Mutating a helical minibinder against SRP19

The starting design was a 90-residue helical minibinder that rested mainly on its second helix against the signal recognition particle 19 kDa protein (SRP19) of Archaeoglobus fulgidus. Nothing was measured in an assay: the structures and all effects on binding are a model's predictions.

Target sequence: MKECVVWTVNLDSKKSRAEGRRIPRRFAVPNVKLHELVEACKELGLKFRAEEKKYPKSWWEEGGRVVVEKRGTKTKLMIELARKIAEIREQKREQKKDKKKKKK

Starting design: SMAEELFRRIREEFRKAYEEYENPNTMRIVGMSKVREVVKEYIEDMSEEDLEELRELVREFRKEDPKLYKKFEENFEEILKGIEELLAQQ

Predicted structure:
Amino acid sequence: MKECVVWTVNLDSKKSRAEGRRIPRRFAVPNVKLHELVEACKELGLKFRAEEKKYPKSWWEEGGRVVVEKRGTKTKLMIELARKIAEIREQKREQKKDKKKKKK
Amino acid sequence: SMAEELFRRIREEFRKAYEEYENPNTMRIVGMSKVREVVKEYIEDMSEEDLEELRELVREFRKEDPKLYKKFEENFEEILKGIEELLAQQ
């Protein structure tokens, strides 16, 4: 089974290529969180495992990677993951709007 | 209090991760990723007294819900260690 490694920074529009971004900025999303990358893998039906990157000086900072089933090229997979993250963010934003309308 | 609200959100994120993910490693990583994000919202505004209260809330939670605590034991120990390190800087 072919696997590849995708880091949160690989998909992050707030990172330069030198800092670890690996897709064109127009396809990337800002401030990618590890739980978002995991959720995207789950929703796309990909086999994966997650690994944290820890920051000793600031224990509330986070990042990490998934080791994930490779479907197609790594670049196409990364763009698909970033797109899914953006979709999930929009869905959650709309769910919050619906809750506010019900309270009114 | 600020500590009570933060801990309520911490518990909620761990419970959601427990319900959403069957793989224990994934569950703990997702839960902690969300918890770090929540902690980041509060940490700059927390006083020494808030940190002491948060520490006690975590310790009491071990008694209140030992099953959930055990599932995220490494995460709670990391949180306690982080609190102790901040308090030692005072």

At one end of helix 2, binder T26, I29 and V30, with Y21 from the preceding loop, covered a largely nonpolar target patch of L34, V38, F48 and A50. In the middle, binder S33, K34 and E37 surrounded target H35. Further along, binder R36, V39, K40 and I43 met the target loop bearing W59, W60, E61 and E62. Helix 4 flanked this loop, laying I79 and L86 against the two tryptophans. Each round mutated the working design, meaning the best one so far.

1. K40N replaced a helix 2 lysine that lay against target W60 and formed a salt bridge with E61, although it also sat near the target's like-charged K33. Predicted binding was greatly reduced, and the lysine stayed. The mutant could not be placed on the target with confidence. Asparagine is short and neutral, so it probably gave up both the packing and the charge pairing.

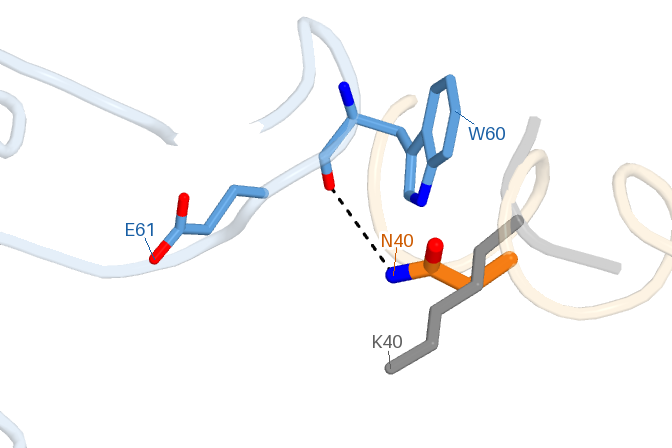
K40N beside target W60 and E61, with the old side chain in gray, the new one in orange and target residues in blue. Throughout, dashed lines are the polar contacts of just the one model drawn; only those that persist from model to model count as bonds in the text.

2. I43M+G82Y changed an isoleucine that rested on target W60 and a helix 4 glycine that only grazed target W59. The pair ranked worse and was dropped. No reliable pose emerged. A tyrosine may be too bulky so near W59, or flexible methionine may fit W60 less well, but the two effects cannot be separated.

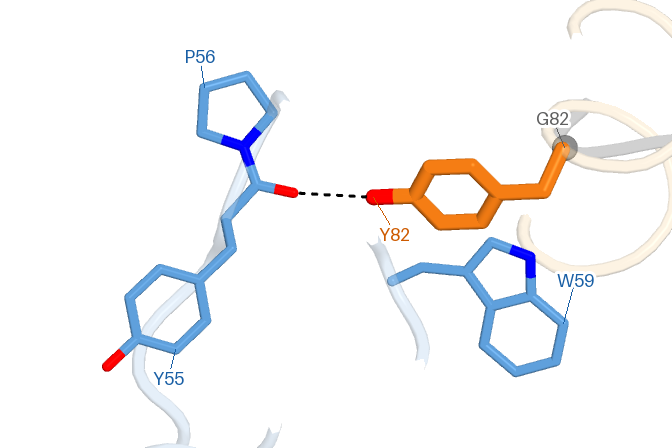
G82Y with target Y55, P56 and W59.

3. R36M+E44Y+G82I altered three residues facing the tryptophan loop. Binder R36 had a salt bridge to target E52, a hydrogen bond to the W59 backbone and contact with W60 and E62, while binder E44 and G82 merely brushed the tryptophans. The combination was computed to be strongly unfavorable and was discarded. With no trustworthy pose to inspect, the obvious suspect is the loss of arginine's polar contacts, which methionine cannot make, though either other mutation could have contributed.

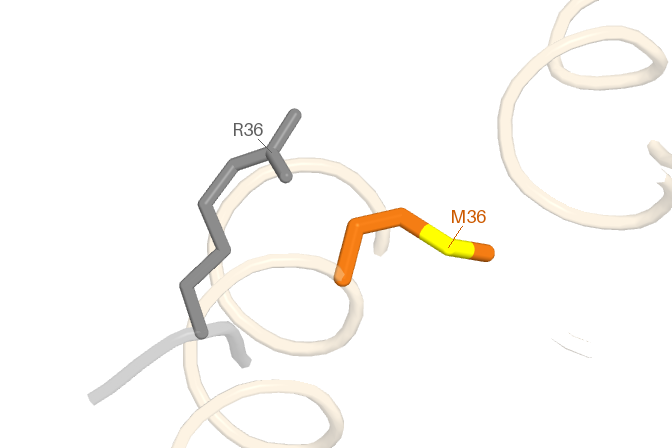
R36M, with the old binder laid onto the new pose and no target residue near enough to draw.

4. T26L exchanged a threonine near the start of helix 2 that touched target F48. Predicted binding improved, and the mutation entered the working design. The leucine lay against the same ring, and the only contact gained elsewhere was a like-charge approach of binder R36 to target K54. A larger, wholly nonpolar side chain probably suits this aromatic surface better, and leucine also favors a helix more than threonine does.

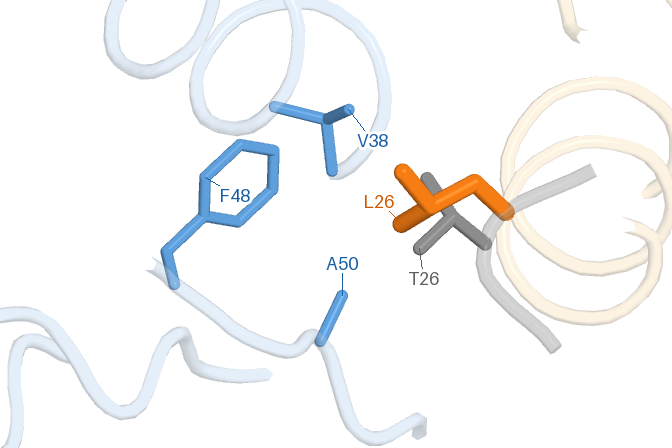
T26L with target V38, F48 and A50.

5. K40I put a branched hydrocarbon in place of the lysine spanning target W60 and E61. It was expected to hurt binding and was not kept. The isoleucine still touched W60 but lost the contact and salt bridge with E61. Together with the asparagine result, this suggests that covering the tryptophan is only part of the job, and that pairing with E61 outweighs any repulsion from target K33.

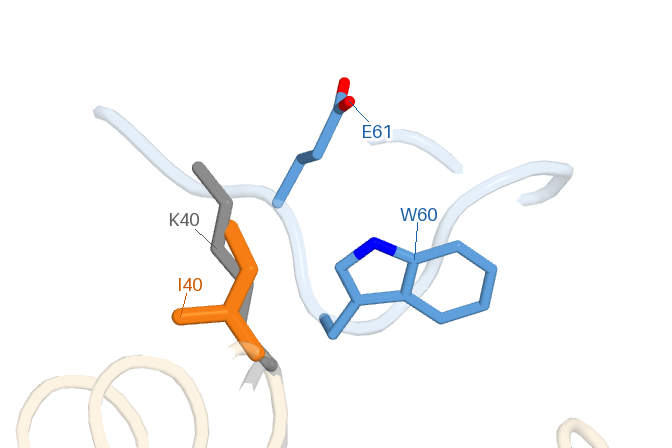
K40I with target W60 and E61.

6. S33V changed a serine in the middle of the interface that sat against target H35 and hydrogen-bonded to its backbone. The mutant ranked far worse, so the serine remained. The model found no convincing placement for it. Valine lacks the hydroxyl and adds a branch where the two backbones come close, so a lost hydrogen bond and crowding are both plausible causes.

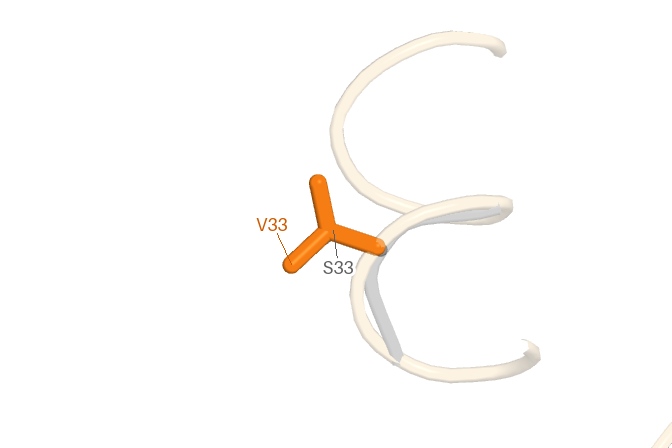
S33V, with the old binder superposed on the new pose and no target residue within drawing range.

7. E20D shortened a helix 1 glutamate that lay near the like-charged target E39 and used its backbone to hydrogen-bond with target K42. Predicted binding was essentially unchanged, and the working design kept E20. Aspartate preserved the hydrogen bond, as one would expect of a backbone contact, and was no longer close to E39. That repulsion had probably cost little.

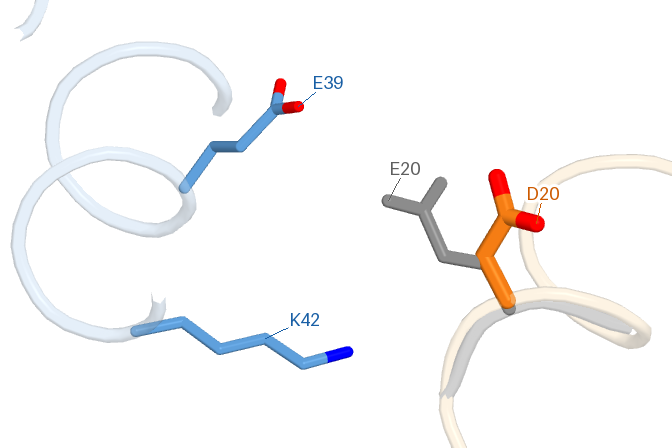
E20D with target E39 and K42.

8. K34M+E85R+L86E replaced a lysine lying on target H35, a glutamate with no steady target contact and a leucine resting on target W60. The result ranked about level with the working design and was not carried forward. Binder M34 still touched H35, R85 skimmed target P56 and W59, and E86 stayed against W60 while adding a hydrogen bond to it. Several contacts shifted around the nonpolar patch as well. The mutations may each have been neutral, or their effects may have canceled.

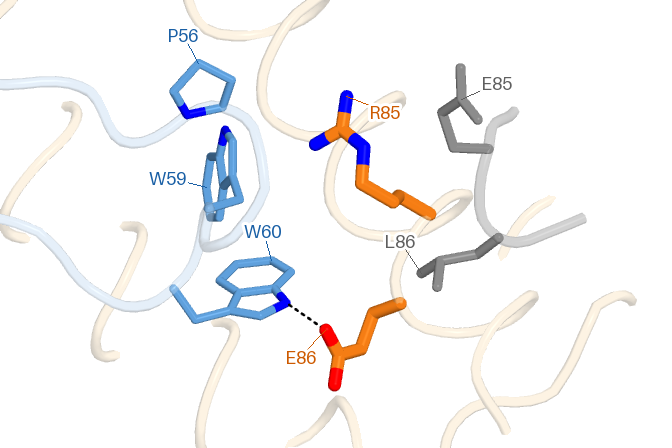
L86E and E85R with target P56, W59 and W60, the old binder laid onto the new pose.

9. K16R+E85R+L86E combined the same helix 4 pair, including the leucine on target W60, with a change at a helix 1 lysine that had no steady target contact. This set was computed to be favorable, and all three mutations were adopted. Binder R16 found no steady partner, R85 again grazed target P56 and W59, and E86 again packed and hydrogen-bonded with W60. Glutamate can suit a tryptophan by laying its methylenes on the ring while accepting a hydrogen bond. Yet those contacts also appeared in round 8, so they do not explain the difference. K34M may have masked a gain there, or K16R may have helped indirectly here.

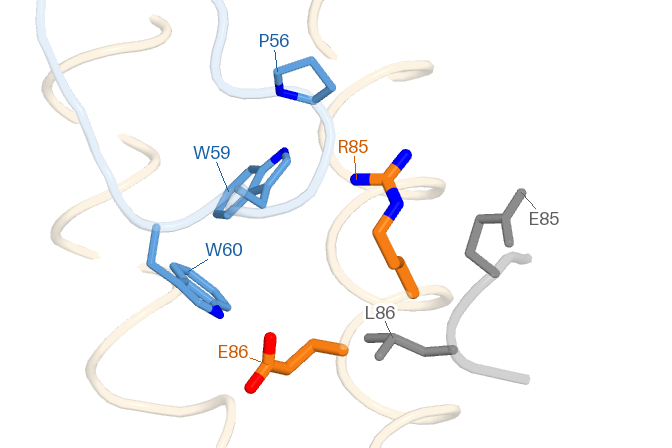
L86E and E85R beside target P56, W59 and W60, with the old binder superposed on the new pose.

10. E20W+E37D+I79A touched three separate parts of the interface. Binder E20 made the backbone hydrogen bond to target K42, E37 lay against target K33 and hydrogen-bonded to H35, and I79 rested on target W59. Predicted binding fell sharply, and the set was rejected. There was no dependable pose. Aspartate may fall short of H35, alanine may leave W59 uncovered, and the new tryptophan may not fit, but none can be singled out.

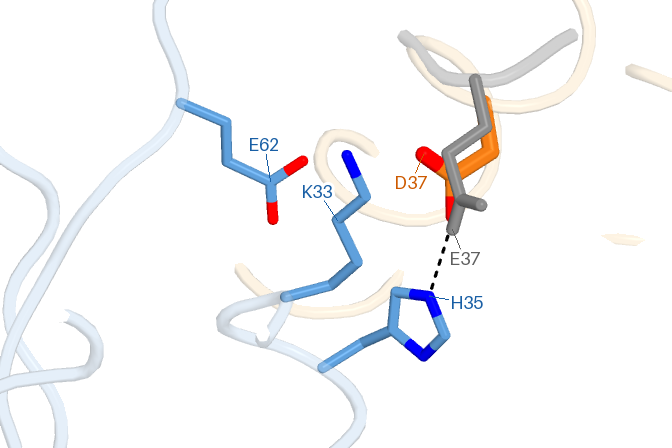
E37D with target K33, H35 and E62.

11. I10M changed a helix 1 isoleucine that had no steady contact with the target. It made no appreciable difference to the ranking and was left behind. The methionine also stayed out of the interface, and contacts elsewhere shifted only a little, consistent with a tolerated swap between nonpolar residues.

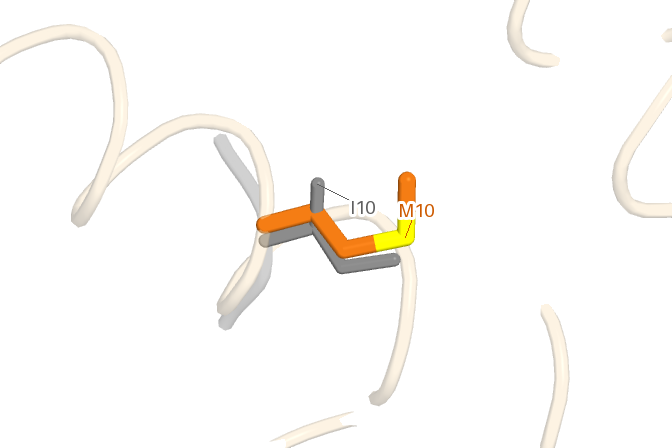
I10M, with no target residue close enough to draw.

12. E56D+N75Q made conservative changes in helices 3 and 4, at positions without steady target contacts. The pair was expected to help binding and joined the working design. Neither new residue engaged the target. Elsewhere, binder K40 regained its salt bridge to target E61, the binder's G82 backbone hydrogen-bonded to target W59, and binder R36 shifted its packing from W59 to W60, while binder E86 lost its hydrogen bond to W60. A small adjustment of the helices against the loop is possible, but the contacts give no direct explanation.

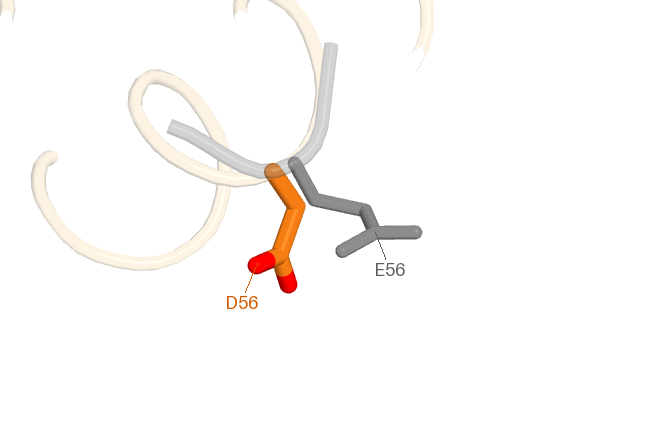
E56D, with the old binder laid onto the new pose and no target residue close enough to show.

13. L26I+K34A+R85K replaced the leucine on target F48, the lysine on target H35 and an arginine that by now touched target K57 and hydrogen-bonded to the P56 backbone. The computed effect was about neutral, so the working design stood. Binder I26 reached target F48, R49 and A50, A34 still touched H35, and K85 kept the bond to P56, although binder I79 lost contact with target W59. Each replacement seems to have preserved the main role of its position, unless gains and losses offset each other.

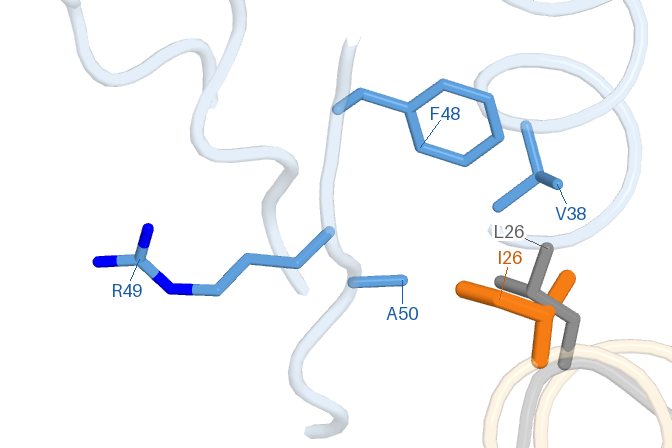
L26I with target V38, F48, R49 and A50.

14. I79F put an aromatic ring in place of the helix 4 isoleucine resting on target W59. It ranked worse, and I79 was retained. Phenylalanine still touched W59, but polar links were lost from binder S33 to target E62, binder K40 to target E61, and binder R85 to the target's P56 backbone. The larger side chain probably nudged the binder out of its fit with the loop.

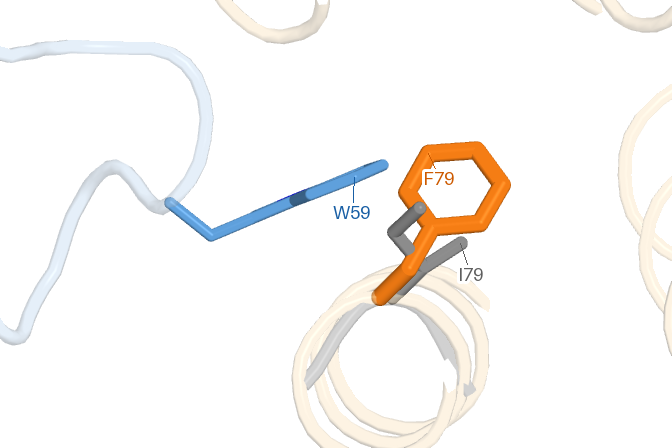
I79F with target W59.

15. E13A removed the charge from a helix 1 position that had no steady target contact. Predicted binding improved, and the alanine was carried forward. It made no steady contact either, and the interface contacts were unchanged, so they do not account for the gain. Alanine may stabilize the helix, or one less negative charge may suit a site rich in glutamates.

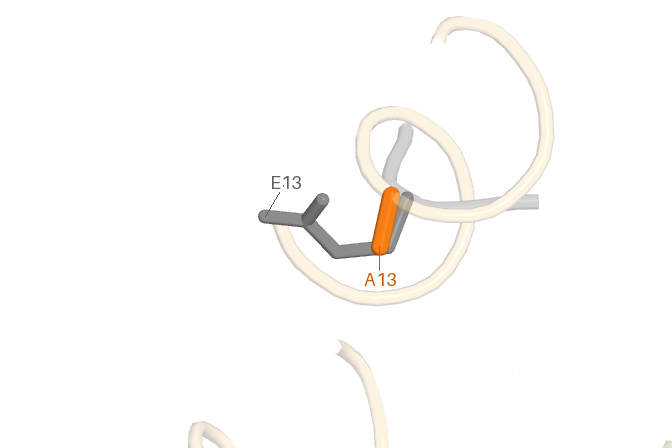
E13A, with no target residue near enough to draw.

16. K40R substituted another long, basic residue for the lysine that lay on target W60, paired with E61 and sat near K33. Predicted binding stayed about the same, and the lysine was kept. Arginine reproduced all of those contacts. Set beside asparagine and isoleucine, it supports the inference that this position needs reach and positive charge together.

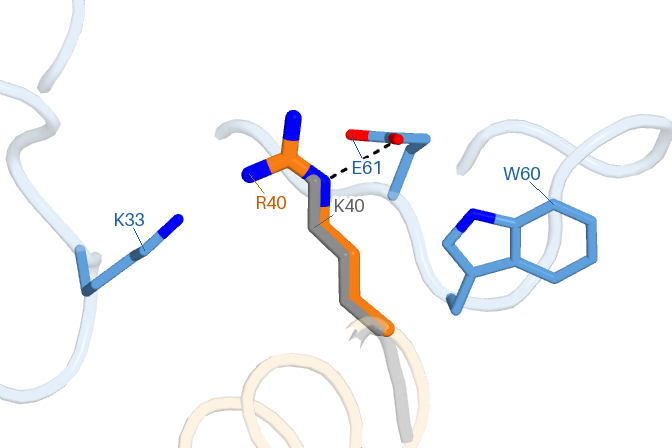
K40R with target K33, W60 and E61.

The best design overall was the one from round 15, carrying E13A+K16R+T26L+E56D+N75Q+E85R+L86E. It ranked far better than the start, and its interface was predicted with confidence.

Final design: SMAEELFRRIREAFRRAYEEYENPNLMRIVGMSKVREVVKEYIEDMSEEDLEELRDLVREFRKEDPKLYKKFEEQFEEILKGIERELAQQ

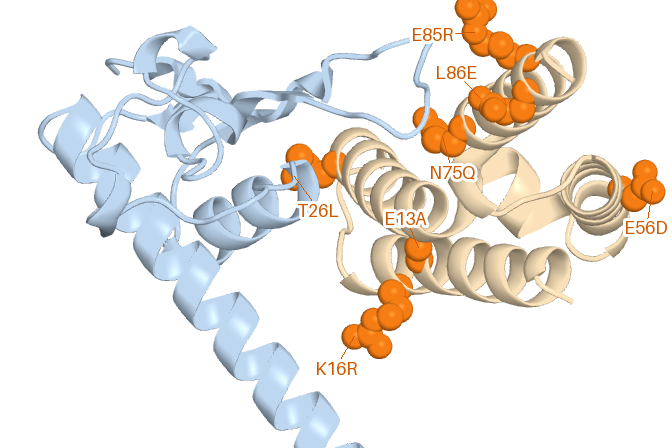
The whole final complex, with the target in pale blue, the binder in pale orange and the side chains that differ from the start as orange spheres.

The predictions favor a binder whose second helix runs from the target's nonpolar patch, past H35, to the tryptophan loop. On the patch they favor hydrophobic side chains, with leucine preferred to threonine at binder position 26, alongside Y21, I29 and V30. Beside target H35 they favor the small, hydrogen-bonding serine at position 33, and over target W60 and E61 a lysine or arginine at position 40. Binder R36 and E37 look worth preserving for their polar contacts, although each was changed only with other mutations.

Around the target's tryptophans, the preferred design used moderate aliphatic side chains at 39, 43 and 79 and glycine at 82. Binder R85 and E86 fit at the rim, though their individual value was not isolated, and position 34 appeared tolerant. Positions outside the interface, such as 13, can also improve predicted binding. The predictions argue against a neutral residue at 40, valine at 33 and phenylalanine at 79, and less certainly against bulk at 82.